Substitutions in a minibinder against a thioesterase domain-containing protein

The starting design is an 85-residue minibinder that lays its first helix, its fourth strand and an adjoining loop against several strands and a short loop of its target, a thioesterase domain-containing protein. Nothing here was measured: every structure and outcome is a computed prediction.

Target sequence: MTEDALAYVQRRGLGALAEKMAIEMLEFTIERAVARMPVAGNTQPADLLHGGAYMVLGESLGSMSANLHAGEGRLAVGIEINASHTRSATSGYVTGVCTPIHLGRTLTTHEIAVTDDQGRHCSTIRITNLIKER

Starting design: MKRFRVDLIVPEGGIVHHAIVVAEYVENEDGTYDATLFADYYGYRDGELDEEHNVGIFGVYDIESEAELIEIAEELAAASIERFR

Predicted structure:
């Protein structure tokens, strides 16, 4: 299942909100998940990528990564997310790279680094998930 | 409201990593627990405070036992150290 995790997510989708925002998963393993999101359609009134849009990208990556770790019979529930946004994005795509900080039996923590099309760092996001029995 | 504290201290080379997690919690009518966990990190070099970070405030709900709450707090302490190590 882990080798085919990307295909599984692509078949099931990321949920209505992520689909509305055109978020695409590009890589998906326990150690690394990558997704991108267009700036177009996700902007705030001054046409910059919305600060909240970064959070949805990070939540999508972190939640999926935590659920892959949790495995069958359990689920991950997001209980905290935080970010520092350090650069605006105005066009093209942003790309989030999610890596684990802690993979535990009851709790996971992931970090998401978001970059623009020029490789410039735009945001650092951290998310904590609680692992629960289904 | 009940309360407990978890300390995790990890010496690593010339640095001592210290995470503190305080849990404030209640028992629900169905015997489960809801808790708020407060996590902080302190890094000491040569016995002196070198770094200090408020890690965050974490809510957990419908936890089946106090033992499980303690386990969650212990994992949060470990994750807090991993973040700043």
């Amino acid at each position: 299942m882990t080798e085919d995790a990307l295909a599984y997510v692509q078949r099931r989708g990321l949920g209505a909100l992520a689909e509305k925002m055109a978020i695409e998963m590009l890589e998906f393993t326990i150690e690394r998940a990558v997704a991108r999101m267009p700036v177009a359609g996700n902007t705030q009134p001054a046409d910059l990528l919305h600060g909240g849009a970064y959070m949805v990208l990070g939540e999508s990556l972190g939640s999926m990564s935590a659920n892959l770790h949790a495995g069958e019979g359990r689920l991950a529930v997001g209980i905290e997310i935080n970010a520092s946004h350090t650069r605006s994005a105005t066009s093209g795509y942003v790309t989030g790279v999610c890596t684990p900080i802690h993979l535990g039996r009851t709790l996971t923590t992931h970090e998401i680094a978001v970059t623009d099309d020029q490789g410039r760092h735009c945001s650092t996001i951290r998310i904590t998930n609680l692992i629960k029995e289904r | 409201m009940k309360r407990f504290r978890v300390d995790l201290i990890v010496p690593e080379g010339g640095i001592v990593h210290h995470a503190i997690v305080v849990a404030e919690y209640v028992e629900n009518e169905d015997g489960t627990y809801d808790a708020t966990l407060f996590a902080d990190y302190y890094g000491y070099r040569d016995g002196e405070l070198d770094e200090e970070h408020n890690v965050g405030i974490f809510g957990v709900y419908d936890i089946e036992s106090e033992a499980e709450l303690i386990e969650i707090a212990e994992e949060l302490a470990a994750a807090s150290i991993e973040r700043f190590r």

On the binder's strand, Phe58 and Val60 rest against the target's strands, and loop residue Tyr61 makes a backbone hydrogen bond to target Lys132. The binder's helix runs from Glu71, paired with target Arg105, to Arg83, beside target Arg126. Each variant is compared with its parent, the best design so far, and its substitutions are kept only if it becomes the new parent. Substitutions are always in the binder.

Ile72Val shortens a helix residue that touches target Thr106 and Leu130. Predicted binding is essentially unchanged, and the parent stays. Valine keeps the Leu130 contact and loses Thr106, suggesting that isoleucine's extra methyl group contributes little.

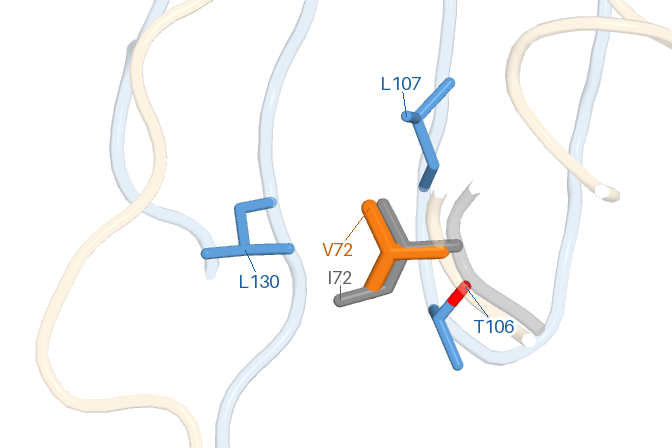
Ile72Val, with the old side chain gray, the new one orange, and target Thr106, Leu107 and Leu130 blue. The close-ups each come from a single predicted structure, whose polar contacts are dashed; the discussion ignores those that don't recur across predictions.

Phe58Tyr + Tyr61Phe + Leu76Met alters strand, loop and helix together. Phe58 lies across target Ile79, Glu80 and Thr128, Tyr61 bonds to target Lys132, and Leu76 meets target Leu107. Predicted binding is far weaker, and the binder can no longer be placed reliably. Each substitution looks conservative, and none can be blamed individually.

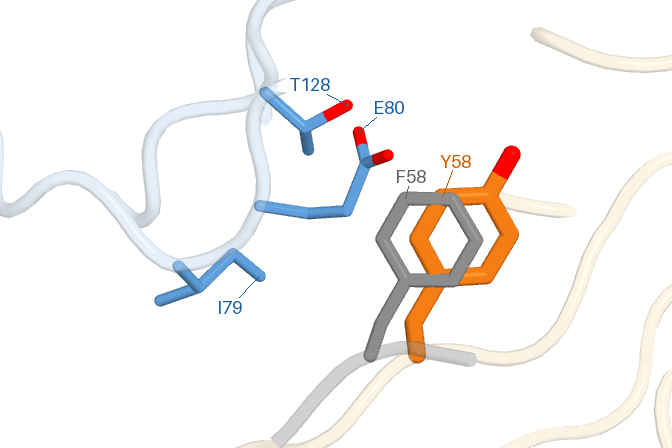
Phe58Tyr beside target Ile79, Glu80 and Thr128.

Glu75Asp shortens a helix residue that sits against target Gly104 and Thr106, hydrogen bonding to Thr106 and to the backbone of target Arg105, Thr106 and Leu107. Predicted binding is improved, making this the parent. Aspartate retains those bonds and adds one to target His102, which binder Glu82 now also engages. The shorter side chain probably seats its carboxylate against the loop with less flexibility to lose.

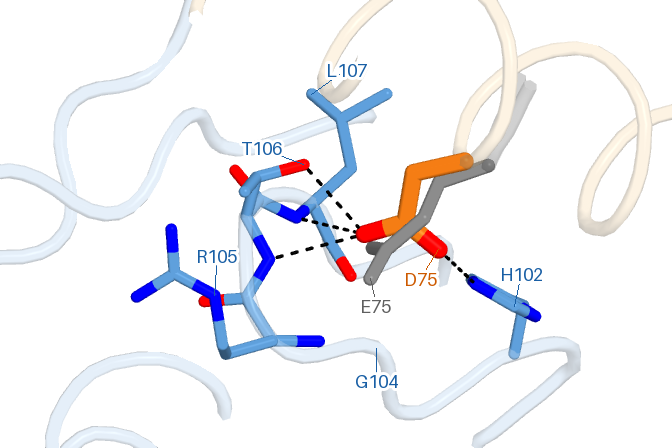
Glu75Asp with target His102 and the stretch from Gly104 to Leu107.

In Gly59Lys + Asp75Asn + Glu82Arg, lysine replaces a strand glycine that grazes target Ile79. Asp75 loses its charge at the target loop, and Glu82 reverses charge beside target Ile101 and His102. The variant is far inferior by the score, with no dependable bound arrangement. Asparagine may accept backbone hydrogen bonds less well than aspartate, but either bulky positive newcomer could also be responsible.

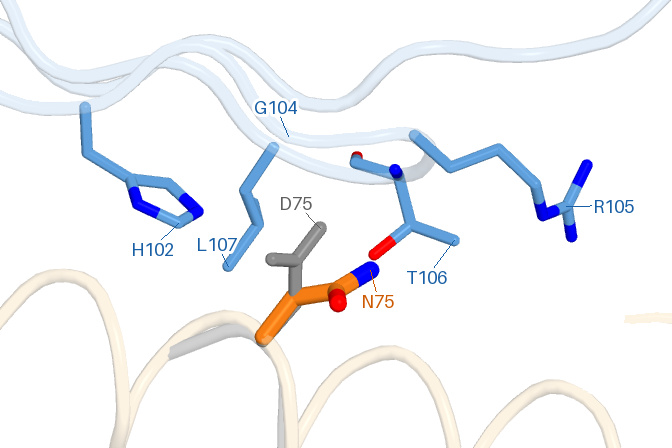
Asp75Asn, overlaid on the parent's pose, with target His102 and Gly104 to Leu107.

Leu76Phe puts an aromatic ring where the helix touches target Leu107. Predicted binding is greatly reduced, and no trustworthy pose emerges. A plausible reading is that this space fits leucine but cannot accommodate a larger, rigid ring, however hydrophobic.

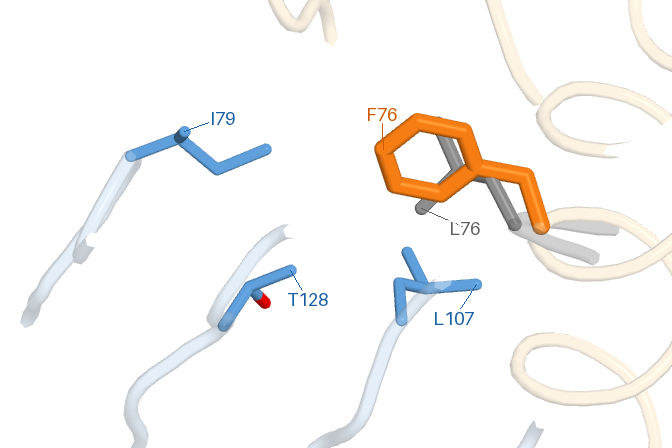
Leu76Phe near target Ile79, Leu107 and Thr128.

Arg83Ile replaces the helix arginine that lies against target Arg126, another positive residue. Predicted binding is stronger, and the substitution is carried forward. Isoleucine still touches Arg126 and also reaches target Ile101 and Thr109. It likely helps both by removing repulsion and by covering nonpolar surface.

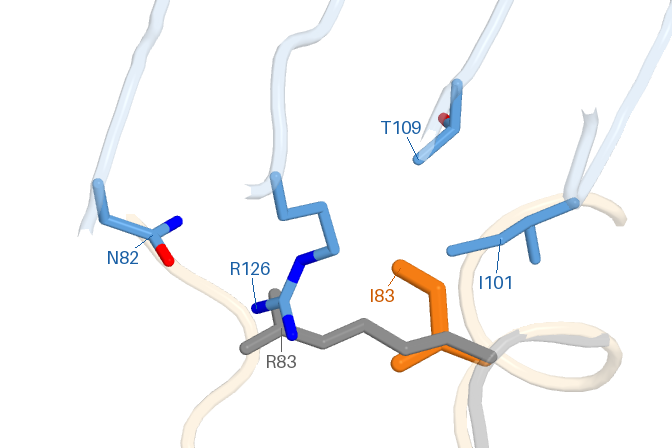
Arg83Ile among target Asn82, Ile101, Thr109 and Arg126.

Ile83Gln exchanges that isoleucine, nestled against target Ile101, Thr109 and Arg126, for a neutral polar residue. The result is weaker predicted binding. Only the Arg126 contact survives. Since glutamine also avoids the repulsion, isoleucine's packing appears to matter in itself.

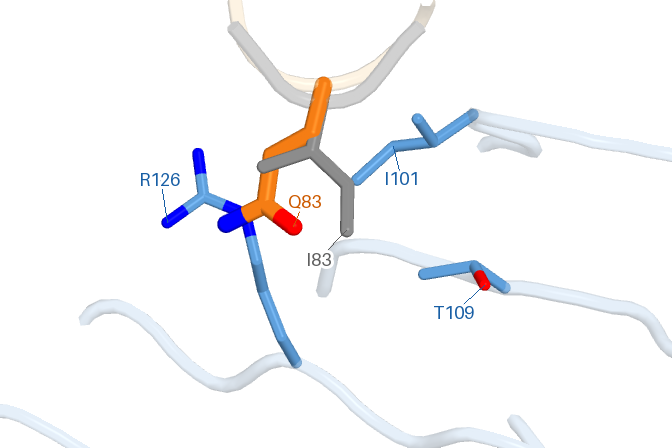
Ile83Gln with target Ile101, Thr109 and Arg126.

Glu68Tyr + Ile72Val + Ala79Ser changes three helix positions. Glu68 has no consistent partner, Ile72 now touches target Thr106, Leu107 and Leu130, and Ala79 rests on target His102. This variant is superior by the score and becomes the parent. Tyr68 lies against target Thr106 and hydrogen bonds to the backbone of target Ile131, while Ser79 adds a bond to target Thr109. Val72 keeps only Leu130, which binder Ile63 now also touches, and binder Glu82 slips off His102. Ile72Val was neutral earlier, pointing toward the tyrosine or serine, but this variant cannot separate them.

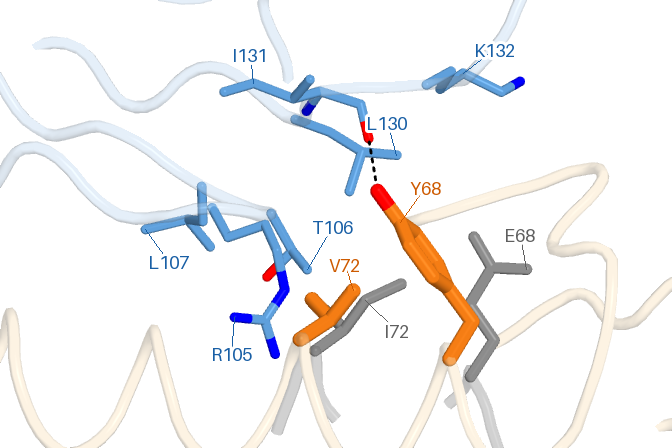
Ile72Val and Glu68Tyr with target Arg105 to Leu107 and Leu130 to Lys132.

Gly59Ile + Tyr68His + Glu71Gln replaces the glycine near target Ile79, the tyrosine spanning target Thr106 and Ile131, and the glutamate salt-bridged to target Arg105. Predicted binding is much weaker. Ile59 and His68 only brush the target, and binder Ile63 leaves target Leu130. Gln71 hydrogen bonds to Arg105 and makes a backbone bond with Thr106. Losing both the charge pair and the ring's contacts could explain the drop, though their shares are unknown.

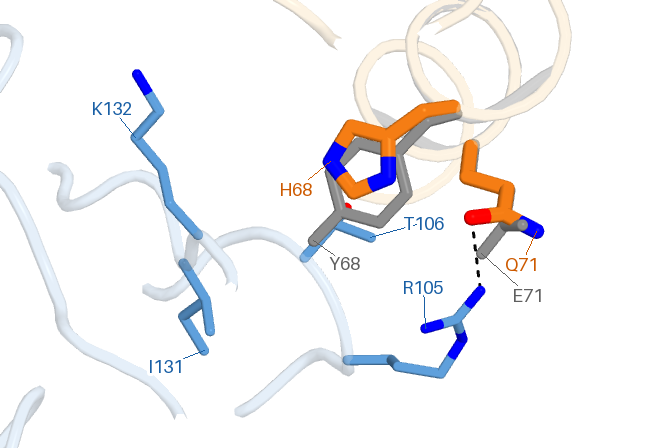
Tyr68His and Glu71Gln with target Arg105, Thr106, Ile131 and Lys132.

Phe58Val + Tyr61Met + Glu82Val changes the ring over target Ile79, Glu80 and Thr128, the loop residue bonded to target Lys132, and the helix residue on target Ile101. By the score it is far inferior. Met61 and Val82 preserve their positions' contacts, but Val58 reaches only Ile79. Binder Leu76 also loses target Leu107, while Val72 gains a backbone bond to target Thr106. Reduced packing is a likely cause, although no substitution is isolated.

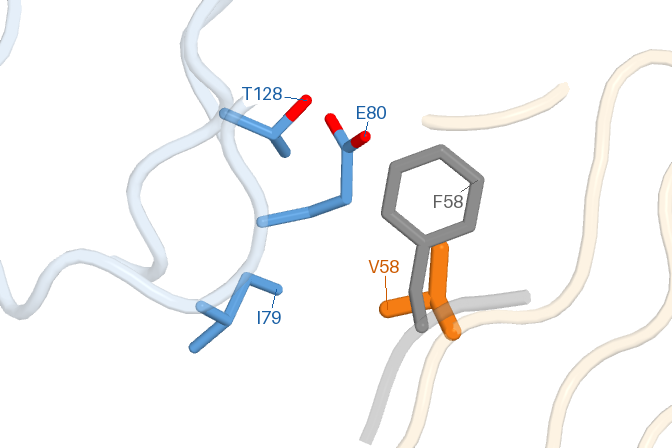
Phe58Val beside target Ile79, Glu80 and Thr128.

Phe58Ala alone removes the same ring from target Ile79, Glu80 and Thr128. Predicted binding is reduced. Like valine, alanine touches just Ile79, suggesting that a broad side chain is needed to span this patch.

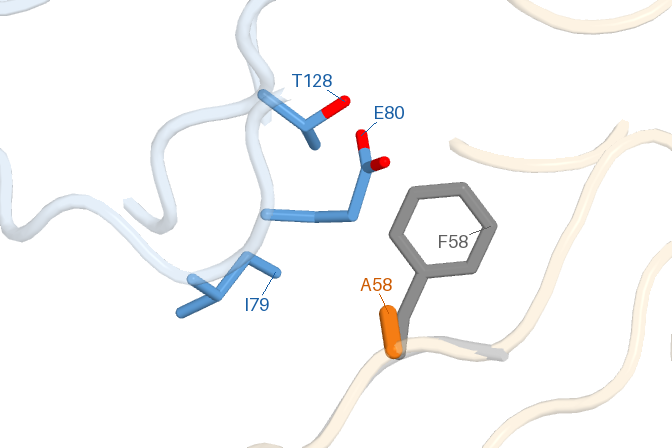
Phe58Ala beside target Ile79, Glu80 and Thr128.

Tyr61Phe + Tyr68Ile + Val72Glu alters the loop residue at target Lys132, the tyrosine at target Thr106 and Ile131, and the valine on target Leu130. Predicted binding is far weaker, leaving the binder's placement uncertain. Pressing a charge against leucine would be costly, and isoleucine has no hydroxyl for hydrogen bonding, but both explanations remain conjecture.

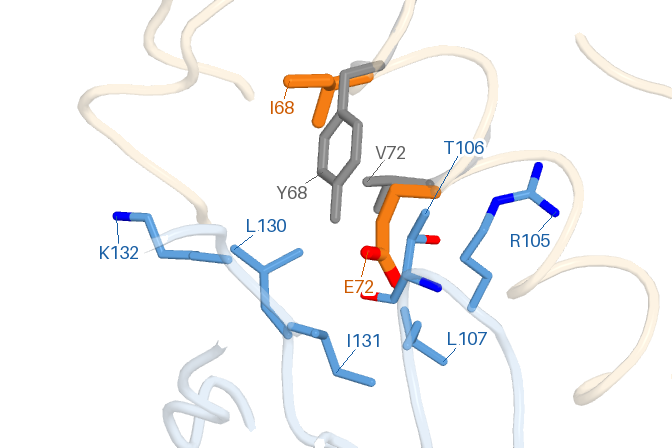
Val72Glu and Tyr68Ile, overlaid on the parent's pose, with target Arg105 to Leu107 and Leu130 to Lys132.

Tyr68Gln changes only the residue that rests on target Thr106 and bonds to target Ile131. The variant is inferior by the score. Glutamine finds no lasting contact. Binder Asp62 gains a salt bridge to target Lys132 and binder Glu82 returns to target His102, yet these apparently fail to compensate. This supports a contribution from the tyrosine itself.

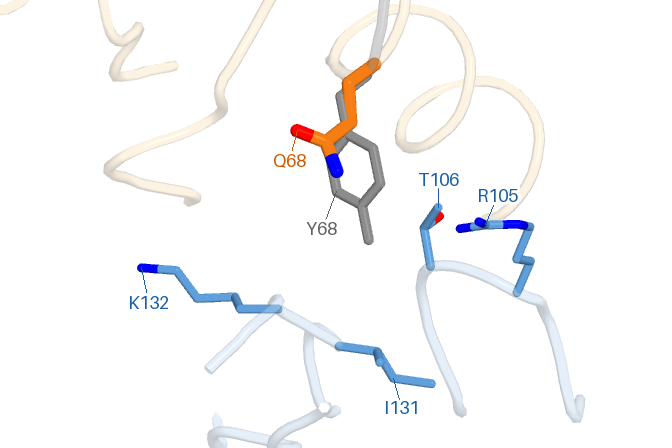
Tyr68Gln with target Arg105, Thr106, Ile131 and Lys132.

Tyr61Glu + Asp62Trp + Ile63Trp rewrites the binder's loop, where Tyr61 bonds to target Lys132, Asp62 skims that lysine, and Ile63 touches target Leu130. Predicted binding is weaker. None of the new residues holds a contact, although binder Tyr68 now reaches Leu130. The added bulk may shift the loop away from the target.

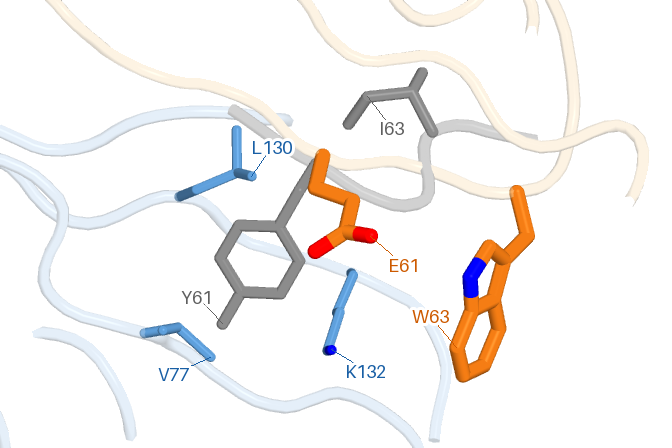
Tyr61Glu and Ile63Trp near target Val77, Leu130 and Lys132.

Ser79Asp introduces a charge where the helix meets target His102 and bonds to target Thr109. Predicted binding is sharply reduced, with no reliable model of the complex. The site is probably too tight or too sheltered from water for a carboxylate, and binder Asp75, one turn away, may repel it.

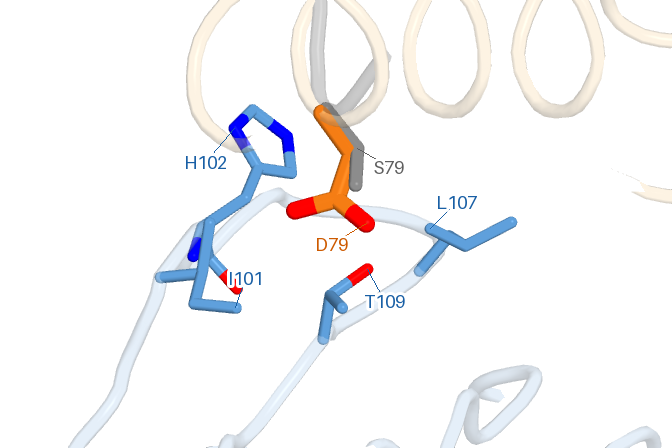
Ser79Asp, overlaid on the parent's pose, with target Ile101, His102, Leu107 and Thr109.

Ala78Tyr enlarges a helix residue that only grazes target His102. Predicted binding is about the same, so alanine stays. Tyrosine does settle against His102, but an added contact at what seems to be the interface's rim need not bring a gain.

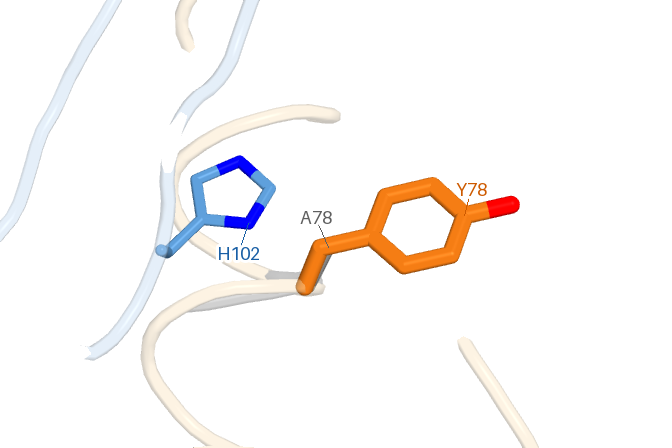
Ala78Tyr beside target His102.

Ala78Pro puts proline at that same glancing contact with target His102. Here predicted binding is reduced. Proline also touches His102, while binder Ile63 loses target Leu130. Because proline lacks the backbone hydrogen that helices rely on, distortion of the helix is the likely cost.

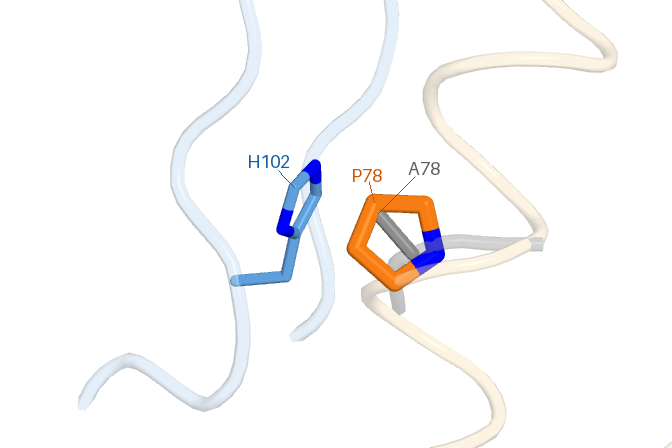
Ala78Pro beside target His102.

Ser79Ala removes the hydroxyl that bonds to target Thr109 from the residue resting on target His102. Predicted binding is effectively unchanged, and the parent keeps serine. Alanine retains the His102 contact, so the hydrogen bond appears dispensable. With the Ile72Val and Tyr68Gln results, this makes Tyr68 the likeliest source of the earlier three-substitution gain.

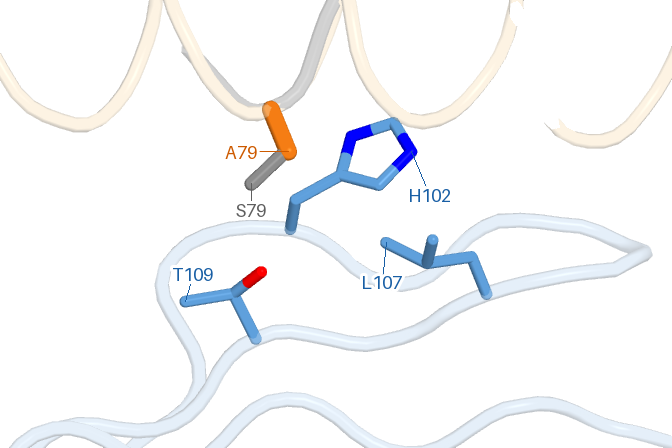
Ser79Ala with target His102, Leu107 and Thr109.

The best design overall carries Glu68Tyr + Ile72Val + Glu75Asp + Ala79Ser + Arg83Ile. Its predicted binding is far stronger than the starting design's, and its interface is modelled with confidence.

Final design: MKRFRVDLIVPEGGIVHHAIVVAEYVENEDGTYDATLFADYYGYRDGELDEEHNVGIFGVYDIESEAYLIEVAEDLAASSIEIFR

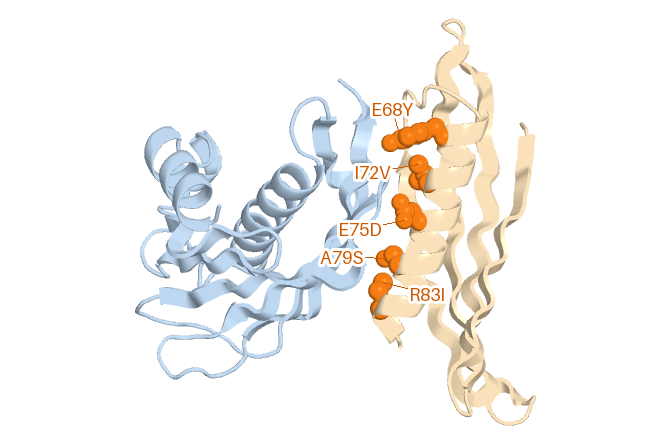
The final complex, with the target pale blue, the binder pale orange, and side chains that differ from the start as orange spheres.

For this target, the predictions favor a helix that combines polar contacts to the target's Gly104 to Thr106 loop with closely fitted packing on the neighbouring strands. On the binder, they prefer aspartate at 75 to bond with the loop backbone and target His102, tyrosine at 68 to span target Thr106 and Ile131, and isoleucine at 83 rather than arginine or glutamine. Phe58 supplies a broad contact from the strand. Glu71's salt bridge and the loop contacts of Tyr61 and Ile63 also look worth keeping, though they were changed only in combinations.

Elsewhere on the binder, the predictions favor leucine at 76, accept isoleucine or valine at 72, and accept a small alanine or serine at 79. They argue against phenylalanine at 76, aspartate at 79, proline within the helix at 78, and removing the rings at 58 or 68.